# Editing an antibody Fv against a Marivivens SCP2 sterol-binding domain-containing protein

Target sequence: MTFEDNVAIIRKGTERASLSDTLKFDCGDDGCIVLGPEGVATADAPADCTIRISTDNLSKLLHGKLNPMTGVMMGKLKVSGNPAVAMKLGQLISQSL

Starting Fv: VH: QVQLVESGPALVKPTQTLTLTCSFSGFSLDSDDVGLSWIRQPPGKALEWLALIIPEDGKSYSSSLKTRLTISKDTSKSQVVLTMTNMDPVDTATYYCARLISLGGGRIYYLDLWGRGTLVTVSS VL: QPVLTQPPSASGTPGQRVTISCSGSSSDIRYFHISWYQQVPGTAPKLLIYGNNNRPSGVPDRFSGSKSATSASLAISGLQSEDEADYYCAATDFFLSPAVVFGGGTKLTVL

Computed backbone of the complex, before any changes:
């Protein structure tokens, strides 16, 4: 799975949602995905919640192949900022898959 | 049949280390959606969560007790072990192990199966 | 990590409907899924409700759960004498250090 594949999944998962908060996936050298009121962007910008995660692990997370609790406990993802934003937007994305 | 059985000493002296074993059967601790947790309950008081272990060997502990707790597993024996150091009379409680299930891509969590518990009394 | 507050006691008479609340602290529980456990005195806790409102197989349909942004409720309709027990709500927080959080418990008396 590529970074661009993850961007497409996130865009589809949020295309009909009204977003008031911002969530960033920080995939390191591959880039950042920011979703919020103005849609989905691939720029490194500030967000209400940031999830630091590799491109491969983000793909697993989006496809339901990585449990978020397991991810945190095993150091595969790290959440900073407001975690309620991650739970809200993650639910929206998983419903579209 | 899915079962969880706690075992360990009924009596421990102050300052000693408590070792409890949870023996499980009817399922494997090898799936991303299963974990095993320890909970205690002092007589007449509320449930208190202690620790969690997952198949990947990730571990989490109660923040107030983390310096005293160690959780480990032996999958070849289908066992999870909890140790708690420096026992005190206030640690007198029934200790339960319970299975944690996750659903909905890790959004829903619950303890679907509990052992019968084992009473540990800490007294001189 | 959320703090879950329950009334220490509740009561009802056979046949009535009783509700037990589980309120979130300043931590927002709207995105957390609540589970409920029944503990008959002298026995281990037993799962009643998971995911706010789902009943596992074997739990009578007179037990039901609901949740709002700041609180959850367990409802018991057609109250029976065997429903006399302690009831706990719980949530799982996994953000900084994963934990299961229990409410303080509610002792239900059937009059």
């Amino acid at each position: 799975m590529t970074f661009e594949d993850n961007v497409a999944i996130i865009r589809k998962g949020t295309e009909r949602a009204s977003l008031s908060d911002t969530l960033k996936f920080d995939c390191g050298d591959d880039g950042c995905i920011v979703l919020g009121p103005e849609g989905v962007a691939t720029a490194d910008a500030p967000a209400d919640c940031t999830i630091r995660i590799s491109t491969d692990n983000l793909s697993k997370l989006l496809h339901g192949k990585l449990n978020p609790m397991t991810g945190v406990m095993m150091g595969k993802l790290k959440v900073s900022g407001n975690p309620a934003v991650a739970m809200k937007l993650g639910q929206l994305i998983s419903q579209s898959l | 049949q899915v079962q969880l059985v706690e075992s360990g000493p009924a009596l421990v002296k102050p300052t000693q280390t408590l070792t409890l074993t949870c023996s499980f059967s009817g399922f494997s601790l090898d799936s991303d959606d299963v974990g095993l947790s320890w909970i205690r309950q002092p007589p007449g008081k509320a449930l208190e969560w202690l620790a969690l272990i997952i198949p990947e060997d990730g571990k989490s502990y109660s923040s107030s007790l983390k310096t005293r707790l160690t959780i480990s597993k032996d999958t070849s024996k289908s066992q999870v072990v909890l140790t708690m150091t420096n026992m005190d009379p206030v640690d007198t409680a029934t200790y339960y192990c319970a299975r944690l299930i996750s659903l909905g891509g890790g959004r829903i969590y619950y303890l679907d199966l509990w052992g019968r518990g084992t009473l540990v009394t800490v007294s001189s | 990590q959320p703090v879950l507050t329950q009334p220490p006691s509740a009561s009802g008479t056979p046949g009535q409907r009783v509700t037990i609340s589980c309120s979130g602290s300043s931590s927002d529980i709207r995105y957390f899924h609540i589970s409920w456990y029944q503990q008959v005195p002298g026995t281990a806790p037993k799962l009643l409700i998971y995911g706010n409102n789902n009943r596992p197989s074997g739990v009578p349909d007179r037990f039901s759960g609901s949740k709002s942004a700041t609180s959850a409720s367990l409802a018991i309709s057609g109250l029976q004498s065997e429903d006399e027990a302690d009831y706990y709500c719980a949530a799982t927080d996994f953000f900084l250090s994963p934990a299961v959080v229990f409410g303080g418990g509610t002792k239900l008396t059937v009059l």

All structures and binding effects here are computed predictions, so experiments might show something different.

## L:F95L

The predicted effect of L:F95L is a large improvement in binding over the starting design. (H: and L: mark the binder's heavy and light chains, each numbered sequentially; unprefixed residues are the target's.) In CDR-L3, L:Phe95 rests against Val79, Pro83 and Met87. Leucine keeps Val79 and Met87, while neighboring L:Leu96 picks up Pro83. The smaller side chain may let the loop settle better on this hydrophobic patch. This variant becomes the running best.

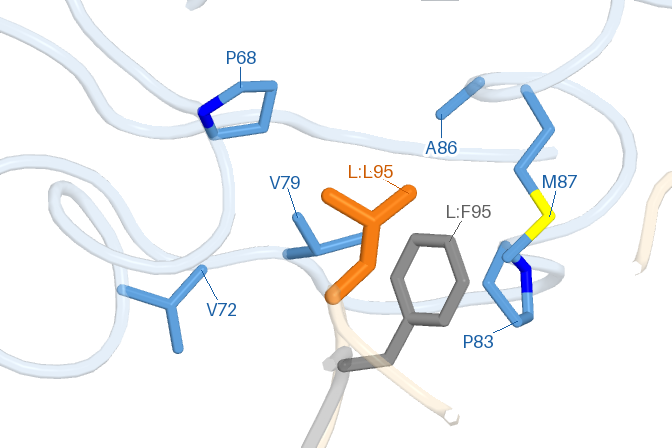
L:F95L, with the old side chain gray, the new one orange, and target residues including Val79, Pro83 and Met87 blue. Each close-up shows one of several predicted models, with close polar atoms joined by dashes; a bond that most other predictions lack is treated as absent in the text.

## H:S60L

Per the model, H:S60L probably lowers affinity sharply. Serine and leucine both merely graze Met73 from this CDR-H2 position, while CDR-L3 loses contacts with Met69, Val79 and Met87. The added bulk may disturb how the Fv sits, and the edit is dropped.

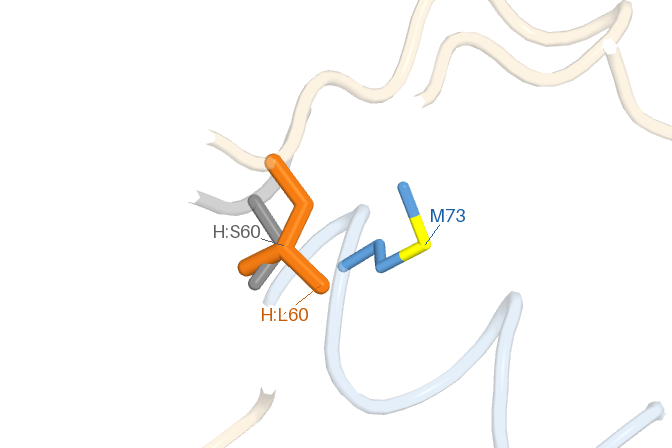
H:S60L beside target Met73.

## H:Y109P/L:F32L/L:L95F

H:Y109P/L:F32L/L:L95F on the target: a predicted impairment. Proline keeps the CDR-H3 contact with Met69, L:Leu32 in CDR-L1 lets go of Met87, and the restored L:Phe95 adds Pro83 and Ala86. Asn67 trades its hydrogen bond with H:Ser102 for bonds to the CDR-H3 backbone. Undoing L:F95L plausibly contributes, but the three effects can't be separated. The running best stands.

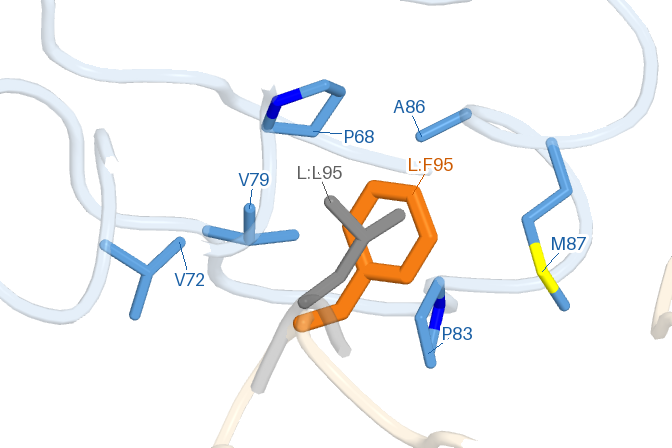
L:L95F with target Val79, Pro83, Ala86 and Met87.

## H:Y109F

Here's my read on the prediction for H:Y109F: probably a loss in affinity. Both rings lie against Met69, so packing doesn't explain it. The tyrosine hydrogen-bonds to Asn67 in the starting design, hinting that its hydroxyl matters, though that bond isn't evident in the running best. Tyrosine stays.

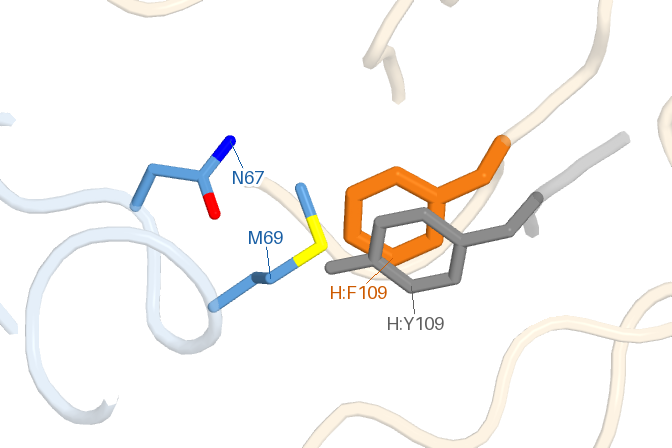
H:Y109F near target Asn67 and Met69.

## H:Y109S

The H:Y109S mutant is expected to bind less avidly than the running best. Serine hardly reaches Met69. H:Gly105 gains a backbone hydrogen bond there, but CDR-H2 loses contacts with Met69 and Met74, and H:Ser102 loses its bond to Asn67. With phenylalanine also falling short, I infer that both ring and hydroxyl are useful. The edit is discarded.

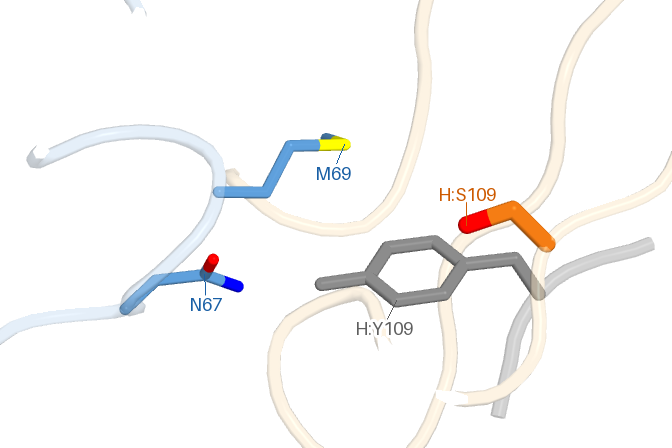
H:Y109S near target Asn67 and Met69.

## H:R107W

In this model, H:R107W appears to leave the Fv better at binding. Arginine at this CDR-H3 position leans on Gln91, whereas tryptophan spreads across Leu61, Pro68, Met87, Gly90 and Ile93. A broad indole suits that nonpolar surface, where glycine leaves room for a ring. This apparently outweighs contacts lost elsewhere with Val72 and Met74, and the edit joins the running best.

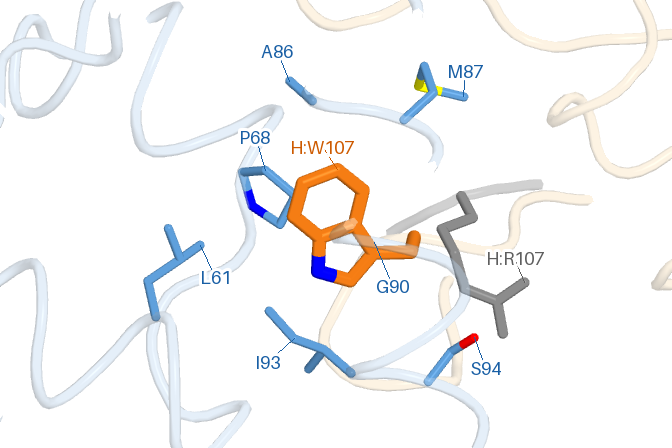
H:R107W among target Leu61, Pro68, Met87, Gly90 and Ile93.

## H:G35S/L:F32L/L:H33Y

Relative to the running best, H:G35S/L:F32L/L:H33Y improves predicted binding. In CDR-L1, L:His33 only brushes Ser94, while the longer tyrosine hydrogen-bonds to it. L:Leu32 gives up phenylalanine's marginal contact with Met87, H:Ser35 in CDR-H1 just reaches Met69, and L:Leu95 gains Pro83. The new hydrogen bond is an attractive explanation, but no edit is tested alone. All three carry forward.

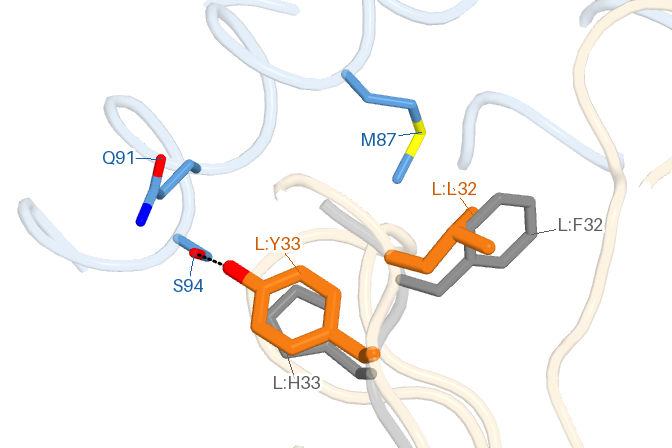
L:H33Y and L:F32L with target Met87, Gln91 and Ser94.

## L:Y31Q

Per the model, L:Y31Q probably does not alter affinity. The CDR-L1 tyrosine sits against Met87 and Lys88. Glutamine keeps both, adds Ala84 and hydrogen-bonds to Gln91. That bond may only repay the cost of shedding water, and the edit isn't adopted.

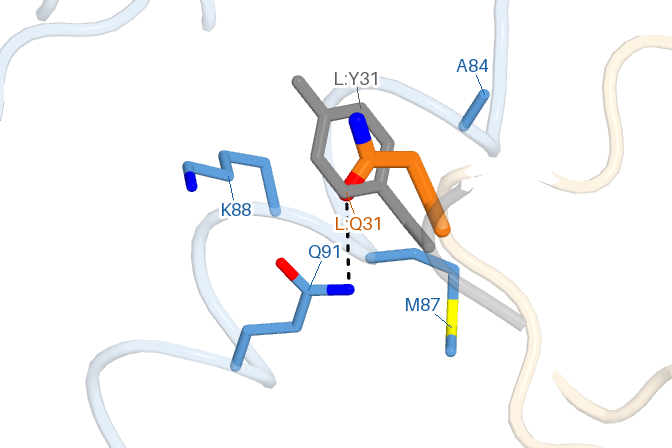
L:Y31Q with target Ala84, Met87, Lys88 and Gln91.

## L:Y31S

L:Y31S on the modelled target: a probable wash. Serine exchanges Met87 and Lys88 for Ala84, and the L:Arg30 backbone gains a hydrogen bond to Gln91. The ring seems dispensable, although the running best keeps it.

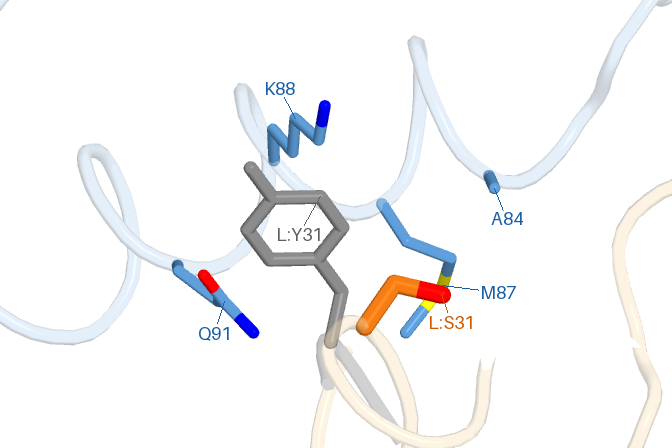
L:Y31S with target Ala84, Met87, Lys88 and Gln91.

## H:I54P/H:G58I/H:L100W

My read on H:I54P/H:G58I/H:L100W is a large loss in predicted affinity. In CDR-H2, H:Pro54 keeps Met73 but swaps Thr70 for Met69, and H:Ile58 presses on Met73 and Met74, which glycine only skims. H:Trp100 in CDR-H3 firms up a faint Met69 contact. However, H:Asp32 loses its hold on Asn67, and H:Leu52 loses Met73. Altered loop geometry or crowding could be responsible, with no single culprit identifiable. None of the edits is kept.

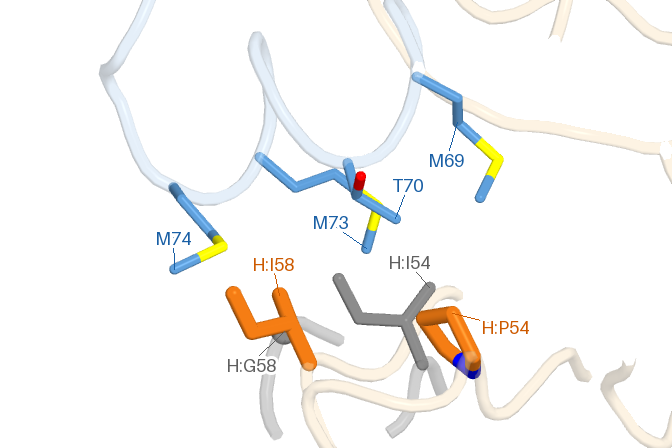
H:I54P and H:G58I with target Met69, Thr70, Met73 and Met74.

## H:G105Q

The H:G105Q mutant should, by prediction, bind less avidly than the running best. This CDR-H3 glycine lightly touches Gly64, Leu66, Asn67, Pro68 and Leu97. Glutamine settles against Gly64 and Leu97, but the bond from L:Tyr33 to Ser94 disappears. A side chain here may nudge the interface out of register, so glycine stays.

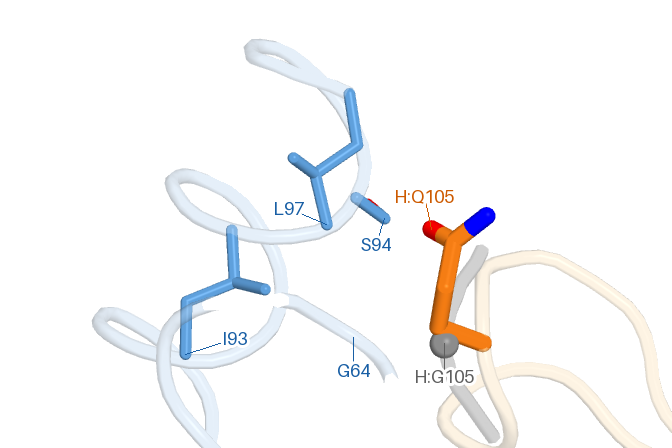
H:G105Q with target Gly64, Ile93, Ser94 and Leu97.

## L:Y31R

In this model, L:Y31R appears to leave binding no better or worse. Arginine retains Met87 and trades Lys88 for Ala84, while H:Leu52 loses Met69. Four quite different side chains now perform alike here, suggesting a tolerant position. The running best is unchanged.

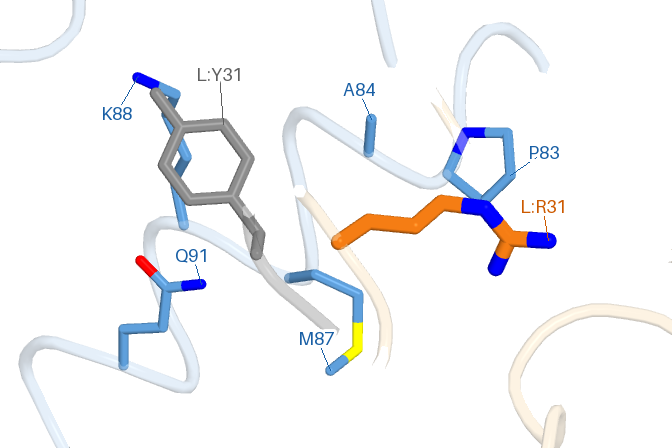
L:Y31R with target Ala84, Met87 and Lys88.

## H:S102I

What H:S102I does to computed binding is reduce it. The CDR-H3 serine hydrogen-bonds to Asn67. Isoleucine's side chain can't, and it makes only glancing contact with Asn67 and Met69. Losing that polar partner is the likely cost, and serine is retained.

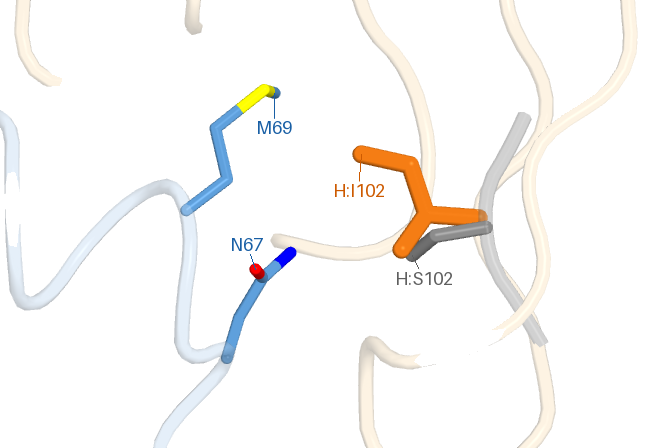
H:S102I beside target Asn67 and Met69.

## H:I54Y/H:W107Q/L:L96F

Per the model, H:I54Y/H:W107Q/L:L96F probably lowers affinity a great deal. H:Gln107 replaces tryptophan's broad packing with a Gln91 contact and a hydrogen bond to Ser94, which L:Tyr33 no longer bonds. H:Tyr54 adds Met69, but nearby H:Glu56 loses Thr70 and Met74. In CDR-L3, L:Phe96 keeps Pro83 and loses Val79. I suspect the missing indole matters, though this variant doesn't isolate it. All three edits are dropped.

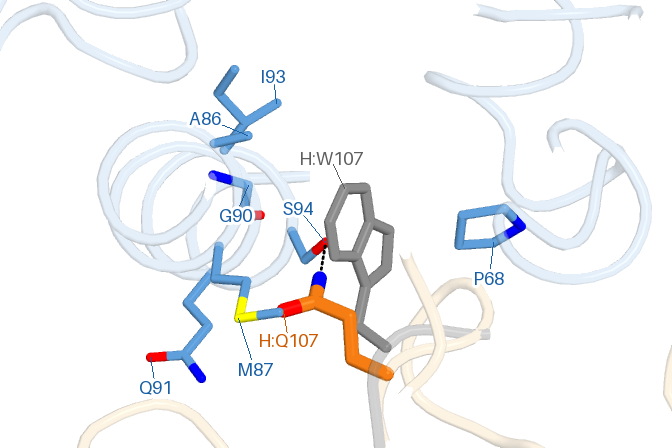
H:W107Q with target Pro68, Met87, Gln91 and Ser94.

## H:W107Y

H:W107Y on the target: a large predicted impairment. Tyrosine still covers Pro68, Met87 and Gly90 and adds Gln91, but misses Leu61 and Ile93. CDR-L1 gains hydrogen bonds to Gln91 while losing the one to Ser94, and light-chain contacts with Pro83 and Met87 also go. Like arginine, tyrosine seems unable to fill the hydrophobic site as tryptophan does. Tryptophan stays.

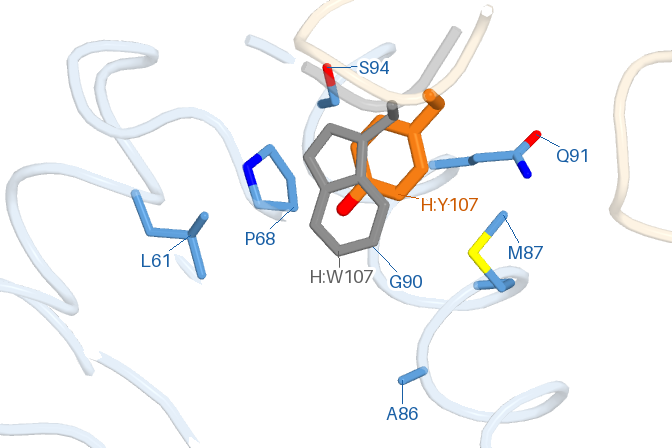
H:W107Y with target Leu61, Pro68, Met87, Gly90 and Gln91.

## The resulting design

The overall best is H:G35S/H:R107W/L:F32L/L:H33Y/L:F95L. It is predicted to bind far better than the starting Fv, with a confidently modelled interface.

Final Fv: VH: QVQLVESGPALVKPTQTLTLTCSFSGFSLDSDDVSLSWIRQPPGKALEWLALIIPEDGKSYSSSLKTRLTISKDTSKSQVVLTMTNMDPVDTATYYCARLISLGGGWIYYLDLWGRGTLVTVSS VL: QPVLTQPPSASGTPGQRVTISCSGSSSDIRYLYISWYQQVPGTAPKLLIYGNNNRPSGVPDRFSGSKSATSASLAISGLQSEDEADYYCAATDFLLSPAVVFGGGTKLTVL

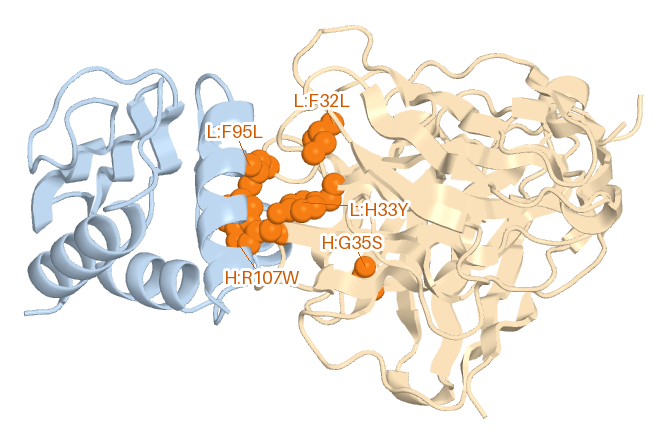
The whole final complex, with the target pale blue, the binder pale orange and the changed side chains as orange spheres.

## What this target wants

The predictions favor well-fitted hydrophobic side chains: tryptophan at H:107, reaching Leu61 and Ile93, and leucine over phenylalanine at L:95, beside Val79, Pro83 and Met87. L:Phe94, L:Leu96, L:Pro98, H:Leu52 and H:Ile54 extend the packing across this methionine-rich face, though none is edited alone.

They also favor polar partners for Asn67, namely serine at H:102 and tyrosine at H:109, supported by the H:Asp32 backbone. Tyrosine at L:33 reaches Ser94, although its benefit is seen only in combination. L:31 accepts varied side chains without a predicted gain.

Avoid leucine at H:60, glutamine at H:105, and replacing H:Trp107 or H:Tyr109 with smaller residues. Judge any new contact by the whole interface, since several variants gain locally while losing contacts elsewhere and predicted affinity overall.